# Side-chain swaps in an antibody Fv against a *Ferrimonas lipolytica* helix-hairpin-helix protein

Target sequence: MSADKGTTTAAVKAPVSATSKAQSSKNRVNINSASATQLANGLTGIGAKKAQAIVEFRSTHGKFKNINELSKVKGIGAELIAKNIERIAL

Starting Fv: VH: EVQLVESGGGLVQPGGSLRLSCAASGFTSSDYWGHWVRQAPGKGLEWVASILVDVSRTSYADSVKGRFTISADTSKNTAYLQMNSLRAEDTAVYYCARREFSEDDDSRLPEYWGQGTLVTVSS VL: DIQMTQSPSSLSASVGDRVTITCRASQSISTRFAWYQQKPGKAPKLLIYSATTLDSGVPSRFSGSRSGTDFTLTISSLQPEDFATYYCQQFNVILNIMTFGQGTKVEIK

Co-folded model of the target and the binder:
Amino acid sequence: MSADKGTTTAAVKAPVSATSKAQSSKNRVNINSASATQLANGLTGIGAKKAQAIVEFRSTHGKFKNINELSKVKGIGAELIAKNIERIAL
Amino acid sequence: EVQLVESGGGLVQPGGSLRLSCAASGFTSSDYWGHWVRQAPGKGLEWVASILVDVSRTSYADSVKGRFTISADTSKNTAYLQMNSLRAEDTAVYYCARREFSEDDDSRLPEYWGQGTLVTVSS
Amino acid sequence: DIQMTQSPSSLSASVGDRVTITCRASQSISTRFAWYQQKPGKAPKLLIYSATTLDSGVPSRFSGSRSGTDFTLTISSLQPEDFATYYCQQFNVILNIMTFGQGTKVEIK
Repeated sequence: MSADKGTTTAAVKAPVSATSKAQSSKNRVNINSASATQLANGLTGIGAKKAQAIVEFRSTHGKFKNINELSKVKGIGAELIAKNIERIAL
Repeated sequence: EVQLVESGGGLVQPGGSLRLSCAASGFTSSDYWGHWVRQAPGKGLEWVASILVDVSRTSYADSVKGRFTISADTSKNTAYLQMNSLRAEDTAVYYCARREFSEDDDSRLPEYWGQGTLVTVSS
Repeated sequence: DIQMTQSPSSLSASVGDRVTITCRASQSISTRFAWYQQKPGKAPKLLIYSATTLDSGVPSRFSGSRSGTDFTLTISSLQPEDFATYYCQQFNVILNIMTFGQGTKVEIK
């Protein structure tokens, strides 16, 4: 017997910090060198699956030349990049 | 049945301040881009400010930088435009606009607009 | 900065004419491009978003197209209610910048 408990909504993430966009460059994640774990921990809205996709993409297509090229990665659109613009280094 | 309603417009002397509000109802997400756009009498549409609400990332037109501040209160579904050091050139109808955030490049999401609120800056 | 150069600034046409309005972006933009119609004393009304998608309730005589940085709004058979000013608009999500074209006033001959 398969029992689907219905949808369990994931808990809402911690409230957005109003000041996080002013963080220094040392809070940035290098998208050309960071591990999947580092990407997932350092970028908002990018979990394990998307972080693995970033690593796979740069492995097969070479290093990202600019931040916009992240949008070539499946599941990562320009708006998700915009959320992370101050957290990304090349 | 989504709705955006601007308020806070009125007559103000040069150098004065006003705060505009953009109250939202009927939206299912608080993760969005908020915008203020103005139109001076007889003129075209002019962008004023934008905010990506989830991370409080803001931007401003050069004509208003240092004088205007965009913000949002997600608990109230309301965006704001604080306008300081007002000038005659700021006289316009001010519209708020909003588009839901999209993680992938789903470009099929429309932008919603309010009805506008008039700001008149005059001695 | 991203500029949207809209042309023509005005035109006169007869009911039934095909009307085209163009908008050129000064650089490549993200996917957020829209056309608006505005009648005197009214808020802008969204016609087309995402360059080609008609908004709900917009008559099928309106269409949008894109070729690179060139965007076109077409009214296939102009109607009396189409007398208005039309604006193109882009929002670059990476730069967090919105830009409007200068507007095109469409007058009925």

The target was a helix-hairpin-helix domain-containing protein from *Ferrimonas lipolytica*, possibly a single domain of it. All structures and changes in binding described here came from computation, not from experiment. Binder residues carry the prefix H: (heavy chain) or L: (light chain), and target residues carry none. Numbering is sequential along each chain.

The site centred on the target helix running from A78 to E86, with the loop residue G77 just before it and K50 nearby. In the starting model, E79 formed salt bridges with H:R99 and L:R32 and hydrogen bonds with H:W33 and H:S102. K83 paired with H:D31 and H:D54 and lay against H:L52, H:V55 and H:F101. L:V93 and L:I94 together covered A78, I81 and A82. Each candidate was built on the best design so far, called the reference, and compared with it.

## H:E103->I

H:E103, in CDR-H3, formed a salt bridge with K50 and a backbone-to-backbone hydrogen bond with G77. The swap to isoleucine gave a predicted gain and was carried into the reference.

The pose shifted, and the isoleucine only brushed G45, K50 and L80. H:D105 settled against A78 and hydrogen-bonded to the E79 backbone, although this brought two negative charges close together, while H:F101 lost contact with L80. An exposed salt bridge often contributes little because water competes for both partners, so giving it up for a better-seated loop may have been a favorable trade.

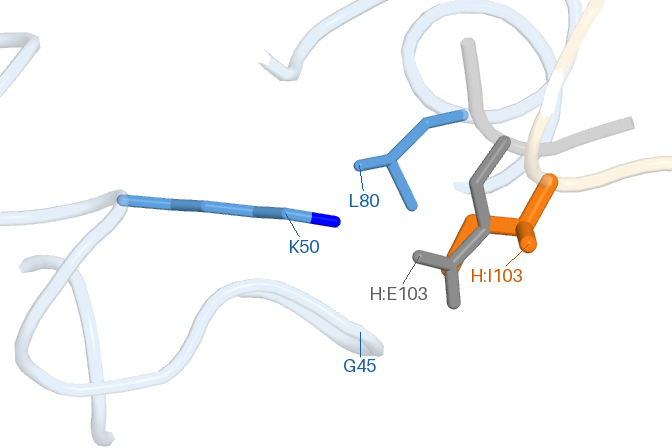
H:E103->I beside target G45, K50 and L80, with the old side chain in gray, the new one in orange and target residues in blue. Only one of the repeated predictions is pictured each time, with dashes for its possible hydrogen bonds; the description keeps to bonds found in a majority of the models.

## H:R99->L

H:R99, at the start of CDR-H3, made a salt bridge with E79. With leucine there, the candidate was predicted to bind far more weakly and was discarded.

No reliable pose emerged. Leucine is shorter than arginine and uncharged, so it probably left the E79 carboxylate enclosed by the binder without a key partner.

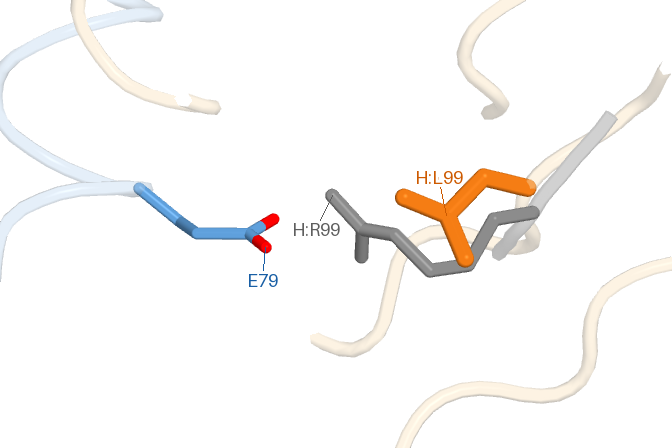
H:R99->L near target E79, with the variant overlaid on the earlier pose.

## H:R57->H

In CDR-H2, H:R57 hydrogen-bonded to the backbone of A82 and rested against I85. Histidine brought a large predicted loss, and the arginine stayed.

The candidate could not be placed on the target with confidence. Arginine combines a long aliphatic stem with a hydrogen-bonding tip, and the shorter, stiffer histidine may have been unable to serve both contacts.

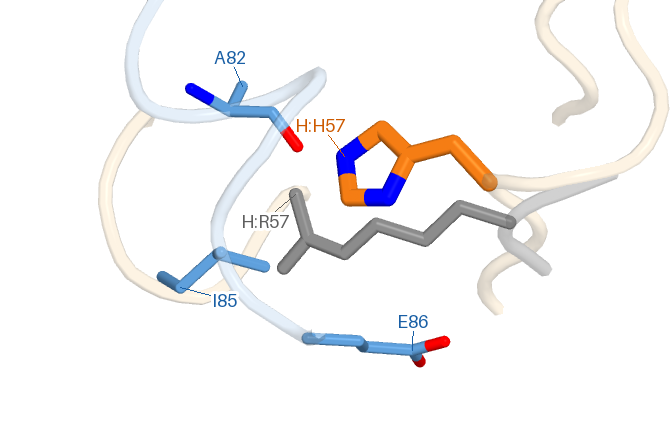
H:R57->H near target A82, I85 and E86, with the variant overlaid on the earlier pose.

## L:S30->N

L:S30, in CDR-L1, only grazed A78. Asparagine left predicted binding essentially unchanged, so the reference kept serine.

The new amide hydrogen-bonded to N68, and the residue made fuller contact with A78. However, the pose shifted and H:D105 lost its packing against A78 and its bond to the E79 backbone. The light chain's new contacts may simply have offset those the heavy chain gave up.

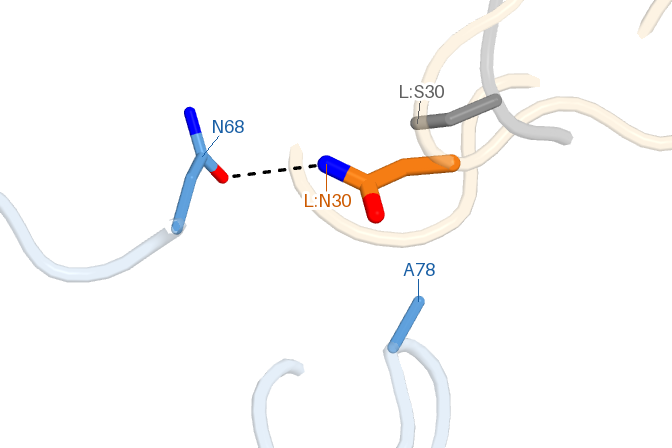
L:S30->N beside target N68 and A78.

## H:R99->G

This swap removed the side chain through which H:R99 paired with E79. A large predicted loss followed, and the reference was unchanged.

The modelling gave no dependable pose. Glycine can add a cavity and loosen the loop, but the similar result with leucine pointed to the missing salt bridge as the shared cause.

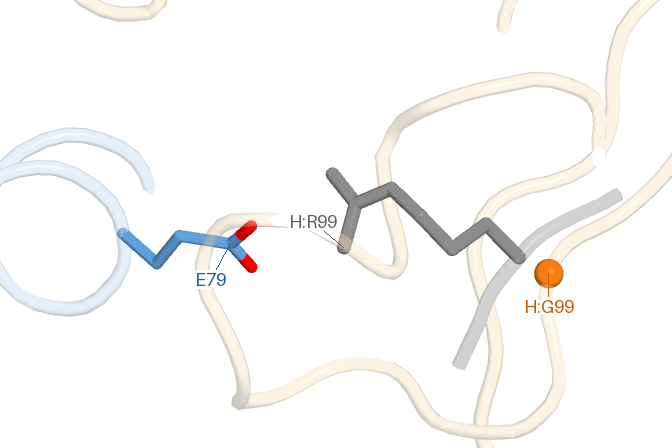
H:R99->G near target E79, with the variant overlaid on the earlier pose.

## H:F101->R

The ring of H:F101, in CDR-H3, lay against both E79 and K83. The arginine candidate was predicted to bind much more weakly and was not kept.

Its position on the target was uncertain. Although arginine could in principle pair with E79, it would also put a positive charge beside K83 and remove a flat nonpolar surface that probably suited the stems of both target residues.

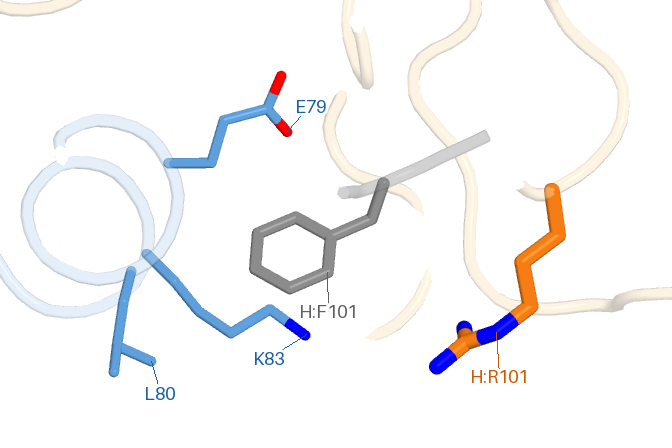
H:F101->R near target E79, L80 and K83, with the variant overlaid on the earlier pose.

## H:V55->Q

H:V55, in CDR-H2, was in contact with K83. Replacing it with glutamine caused a large predicted loss, so valine was retained.

No well-defined complex was obtained. The hydrocarbon part of a lysine favors nonpolar neighbours, and a longer, polar side chain likely made a poorer wall beside it.

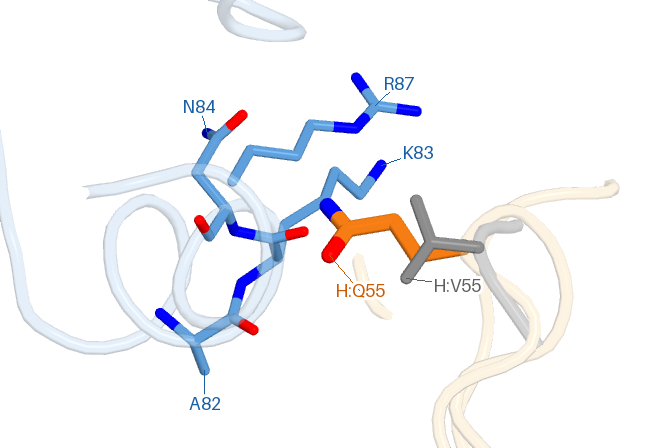
H:V55->Q near target A82, K83, N84 and R87, with the variant overlaid on the earlier pose.

## H:L52->W

H:L52 was another CDR-H2 residue nestled against K83. Tryptophan was predicted to weaken binding sharply and was dropped.

The candidate lacked a trustworthy pose. Since both side chains are hydrophobic, size was the likelier problem: the indole may not have fitted between the loop and the target helix.

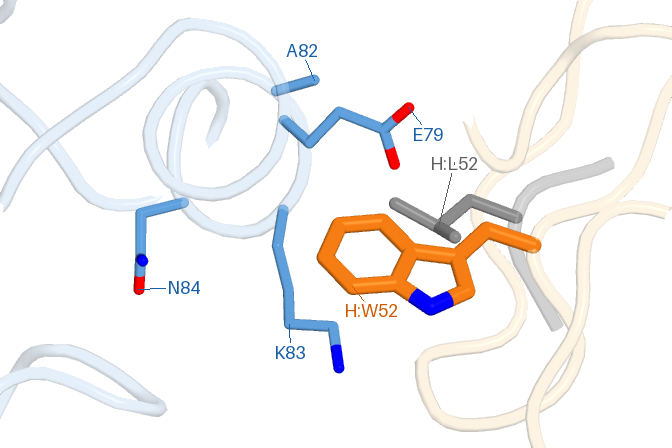
H:L52->W near target E79, A82, K83 and N84, with the variant overlaid on the earlier pose.

## H:D31->F

H:D31, in CDR-H1, formed a salt bridge with K83. The predicted loss with phenylalanine was large, and aspartate remained in the reference.

Again no convincing pose was found. The swap removed a counter-charge and added bulk, suggesting that the tip of K83 was better served by a small acid than by a ring, even with H:D54 still present.

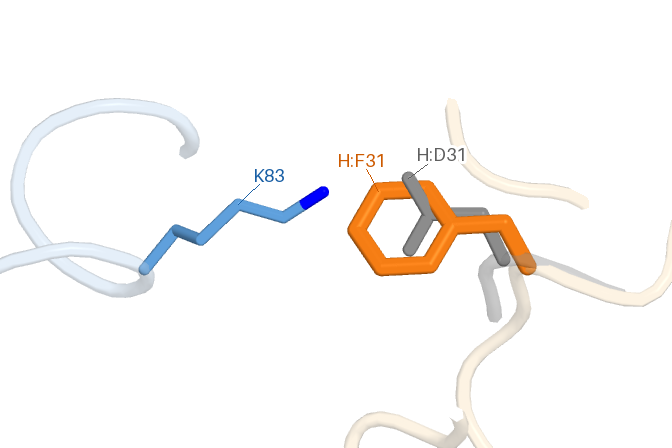
H:D31->F near target K83, with the variant overlaid on the earlier pose.

## H:E111->T

H:E111, near the end of CDR-H3, had no persistent contact with the target. The threonine candidate was predicted to bind more tightly and became the reference.

Threonine made no lasting contact either, but the pose shifted and H:D105 no longer sat close to the like charge of E79. Relief of that repulsion, or a lower negative charge on this acidic loop, may have helped. Direct contacts did not explain the result.

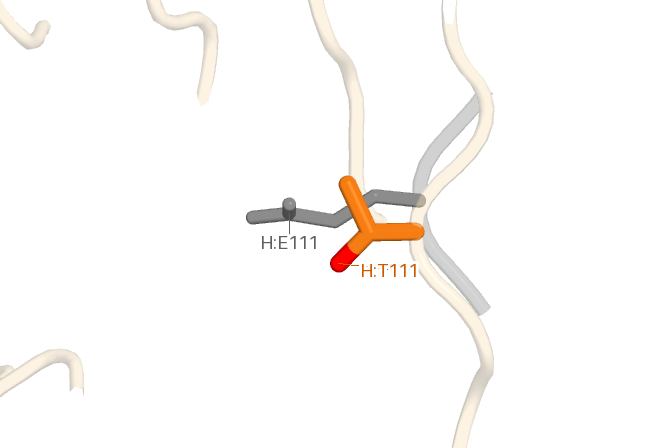
H:E111->T, with no target residue close enough to be drawn.

## H:S107->G

H:S107, also in CDR-H3, did not consistently touch the target. Glycine produced a predicted gain and was carried forward.

The glycine itself barely reached E79, but the loop rearranged. H:D106 took over from H:D105, lying against G77 and hydrogen-bonding to the backbone of A78 and E79. Backbone NH groups at the start of a helix are natural partners for aspartate, and the flexibility of glycine probably let the loop present one more comfortably.

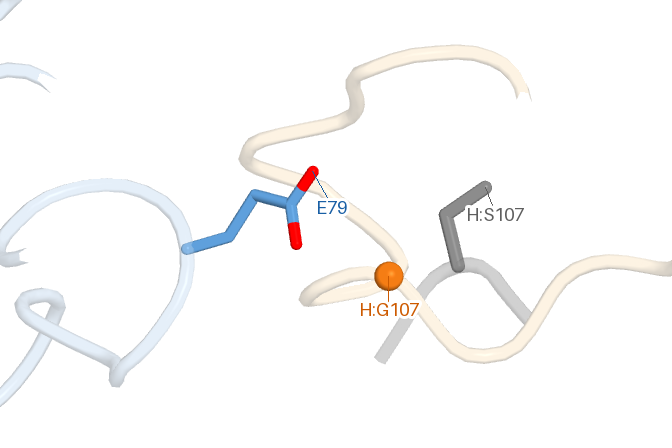
H:S107->G near target E79, with the old binder overlaid on the new pose.

## H:G107->Y

The newly introduced H:G107 made only marginal contact with E79. Tyrosine in its place gave a predicted loss, so glycine stayed.

The tyrosine found no stable partner on the target. H:S102 gained packing against E79 and H:D105 against G77, but H:I103 left L80, and H:D106 lost both G77 and its bond to the A78 backbone. With glycine ahead of both serine and tyrosine, this position seemed to matter mainly for loop shape.

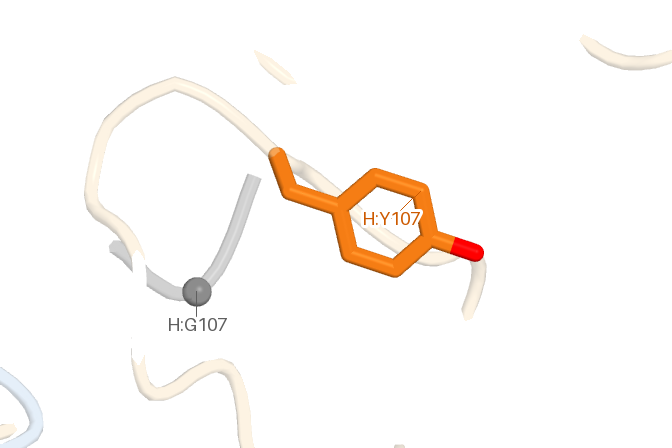
H:G107->Y, with the old binder overlaid on the new pose and no target residue close enough to be drawn.

## H:R99->Y

Here tyrosine replaced H:R99, the salt-bridge partner of E79. Predicted binding fell steeply, and the candidate was set aside.

No pose could be assigned with confidence. Tyrosine offers length and a hydrogen-bond donor but no positive charge. Together with leucine and glycine, it suggested that charge pairing with E79 was hard to replace.

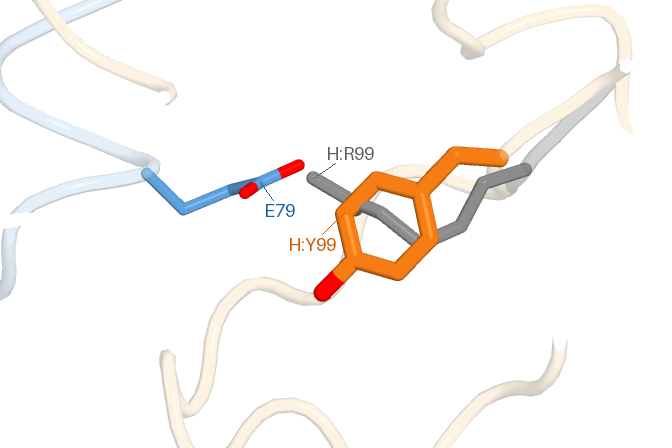
H:R99->Y near target E79, with the variant overlaid on the earlier pose.

## H:S102->H

H:S102, in CDR-H3, hydrogen-bonded to E79 through its backbone. With histidine, the Fv was predicted to bind far more weakly, and the reference stood.

The Fv adopted a different pose, in which the histidine had no sustained target contact. A backbone bond can still depend on the side chain, and the larger ring may have prevented the loop from holding the necessary shape.

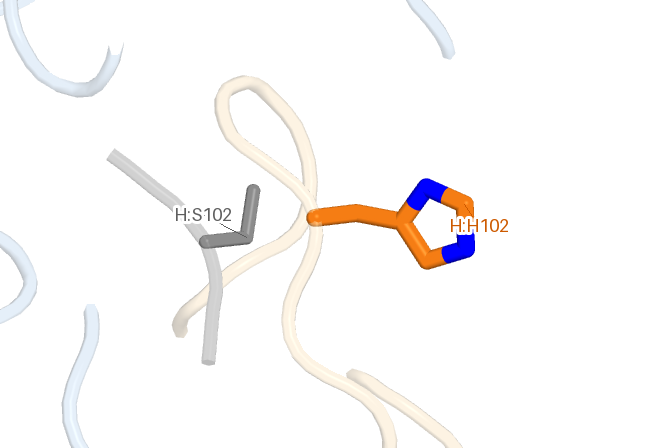
H:S102->H, with the old binder overlaid on the new pose and no target residue close enough to be drawn.

## H:S102->I

Isoleucine was next placed at H:S102, whose backbone bonded to E79. The result was a large predicted loss, and serine was kept.

The pose shifted and the isoleucine did not engage the target. Salt bridges appeared between H:D104 and K50 and between L:R32 and E79, but H:D105 again approached the like charge of E79. H:R57 lost its bond to A82, and H:D106 lost its hold on G77 and A78. Since polar histidine and nonpolar isoleucine both fared poorly, the small size of serine was probably what mattered.

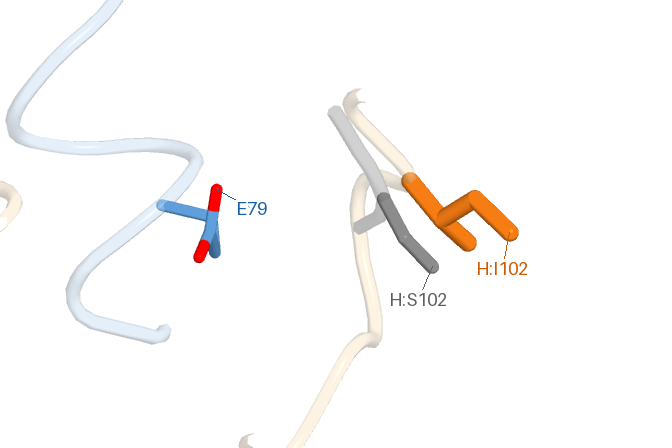
H:S102->I near target E79.

## Final design

The best design carried H:E103->I/H:S107->G/H:E111->T, all in CDR-H3. It was predicted to bind far more tightly than the starting Fv, and its interface was modelled with confidence.

Final Fv: VH: EVQLVESGGGLVQPGGSLRLSCAASGFTSSDYWGHWVRQAPGKGLEWVASILVDVSRTSYADSVKGRFTISADTSKNTAYLQMNSLRAEDTAVYYCARREFSIDDDGRLPTYWGQGTLVTVSS VL: DIQMTQSPSSLSASVGDRVTITCRASQSISTRFAWYQQKPGKAPKLLIYSATTLDSGVPSRFSGSRSGTDFTLTISSLQPEDFATYYCQQFNVILNIMTFGQGTKVEIK

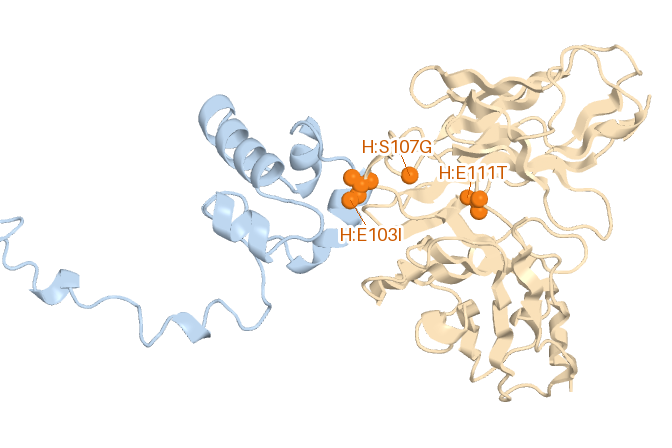
The whole final complex, with the target in pale blue, the binder in pale orange and the side chains that differ from the start as orange spheres.

## What the predictions favor at this site

The predictions favored a binder built around target E79 and K83. E79 called for a positive partner at H:R99 and a small residue at H:S102, whose backbone bonded to it. K83 called for an acid at H:D31, compact nonpolar side chains at H:L52 and H:V55, and the ring of H:F101, which also covered E79. The long H:R57 suited A82 and I85. H:W33, H:D54, L:V93 and L:I94 also contributed contacts but were never varied.

The predicted gains came from elsewhere in CDR-H3: a nonpolar H:I103 beside L80, an uncharged H:T111, and a flexible H:G107 that appeared to let H:D106 meet the start of the target helix. The predictions argued against removing the charged partners H:R99 and H:D31, adding bulk at H:L52, H:S102 or H:G107, and making the nonpolar lining around K83 polar. New hydrogen bonds or salt bridges at the rim brought no predicted benefit when the loop's hold on that helix loosened with them.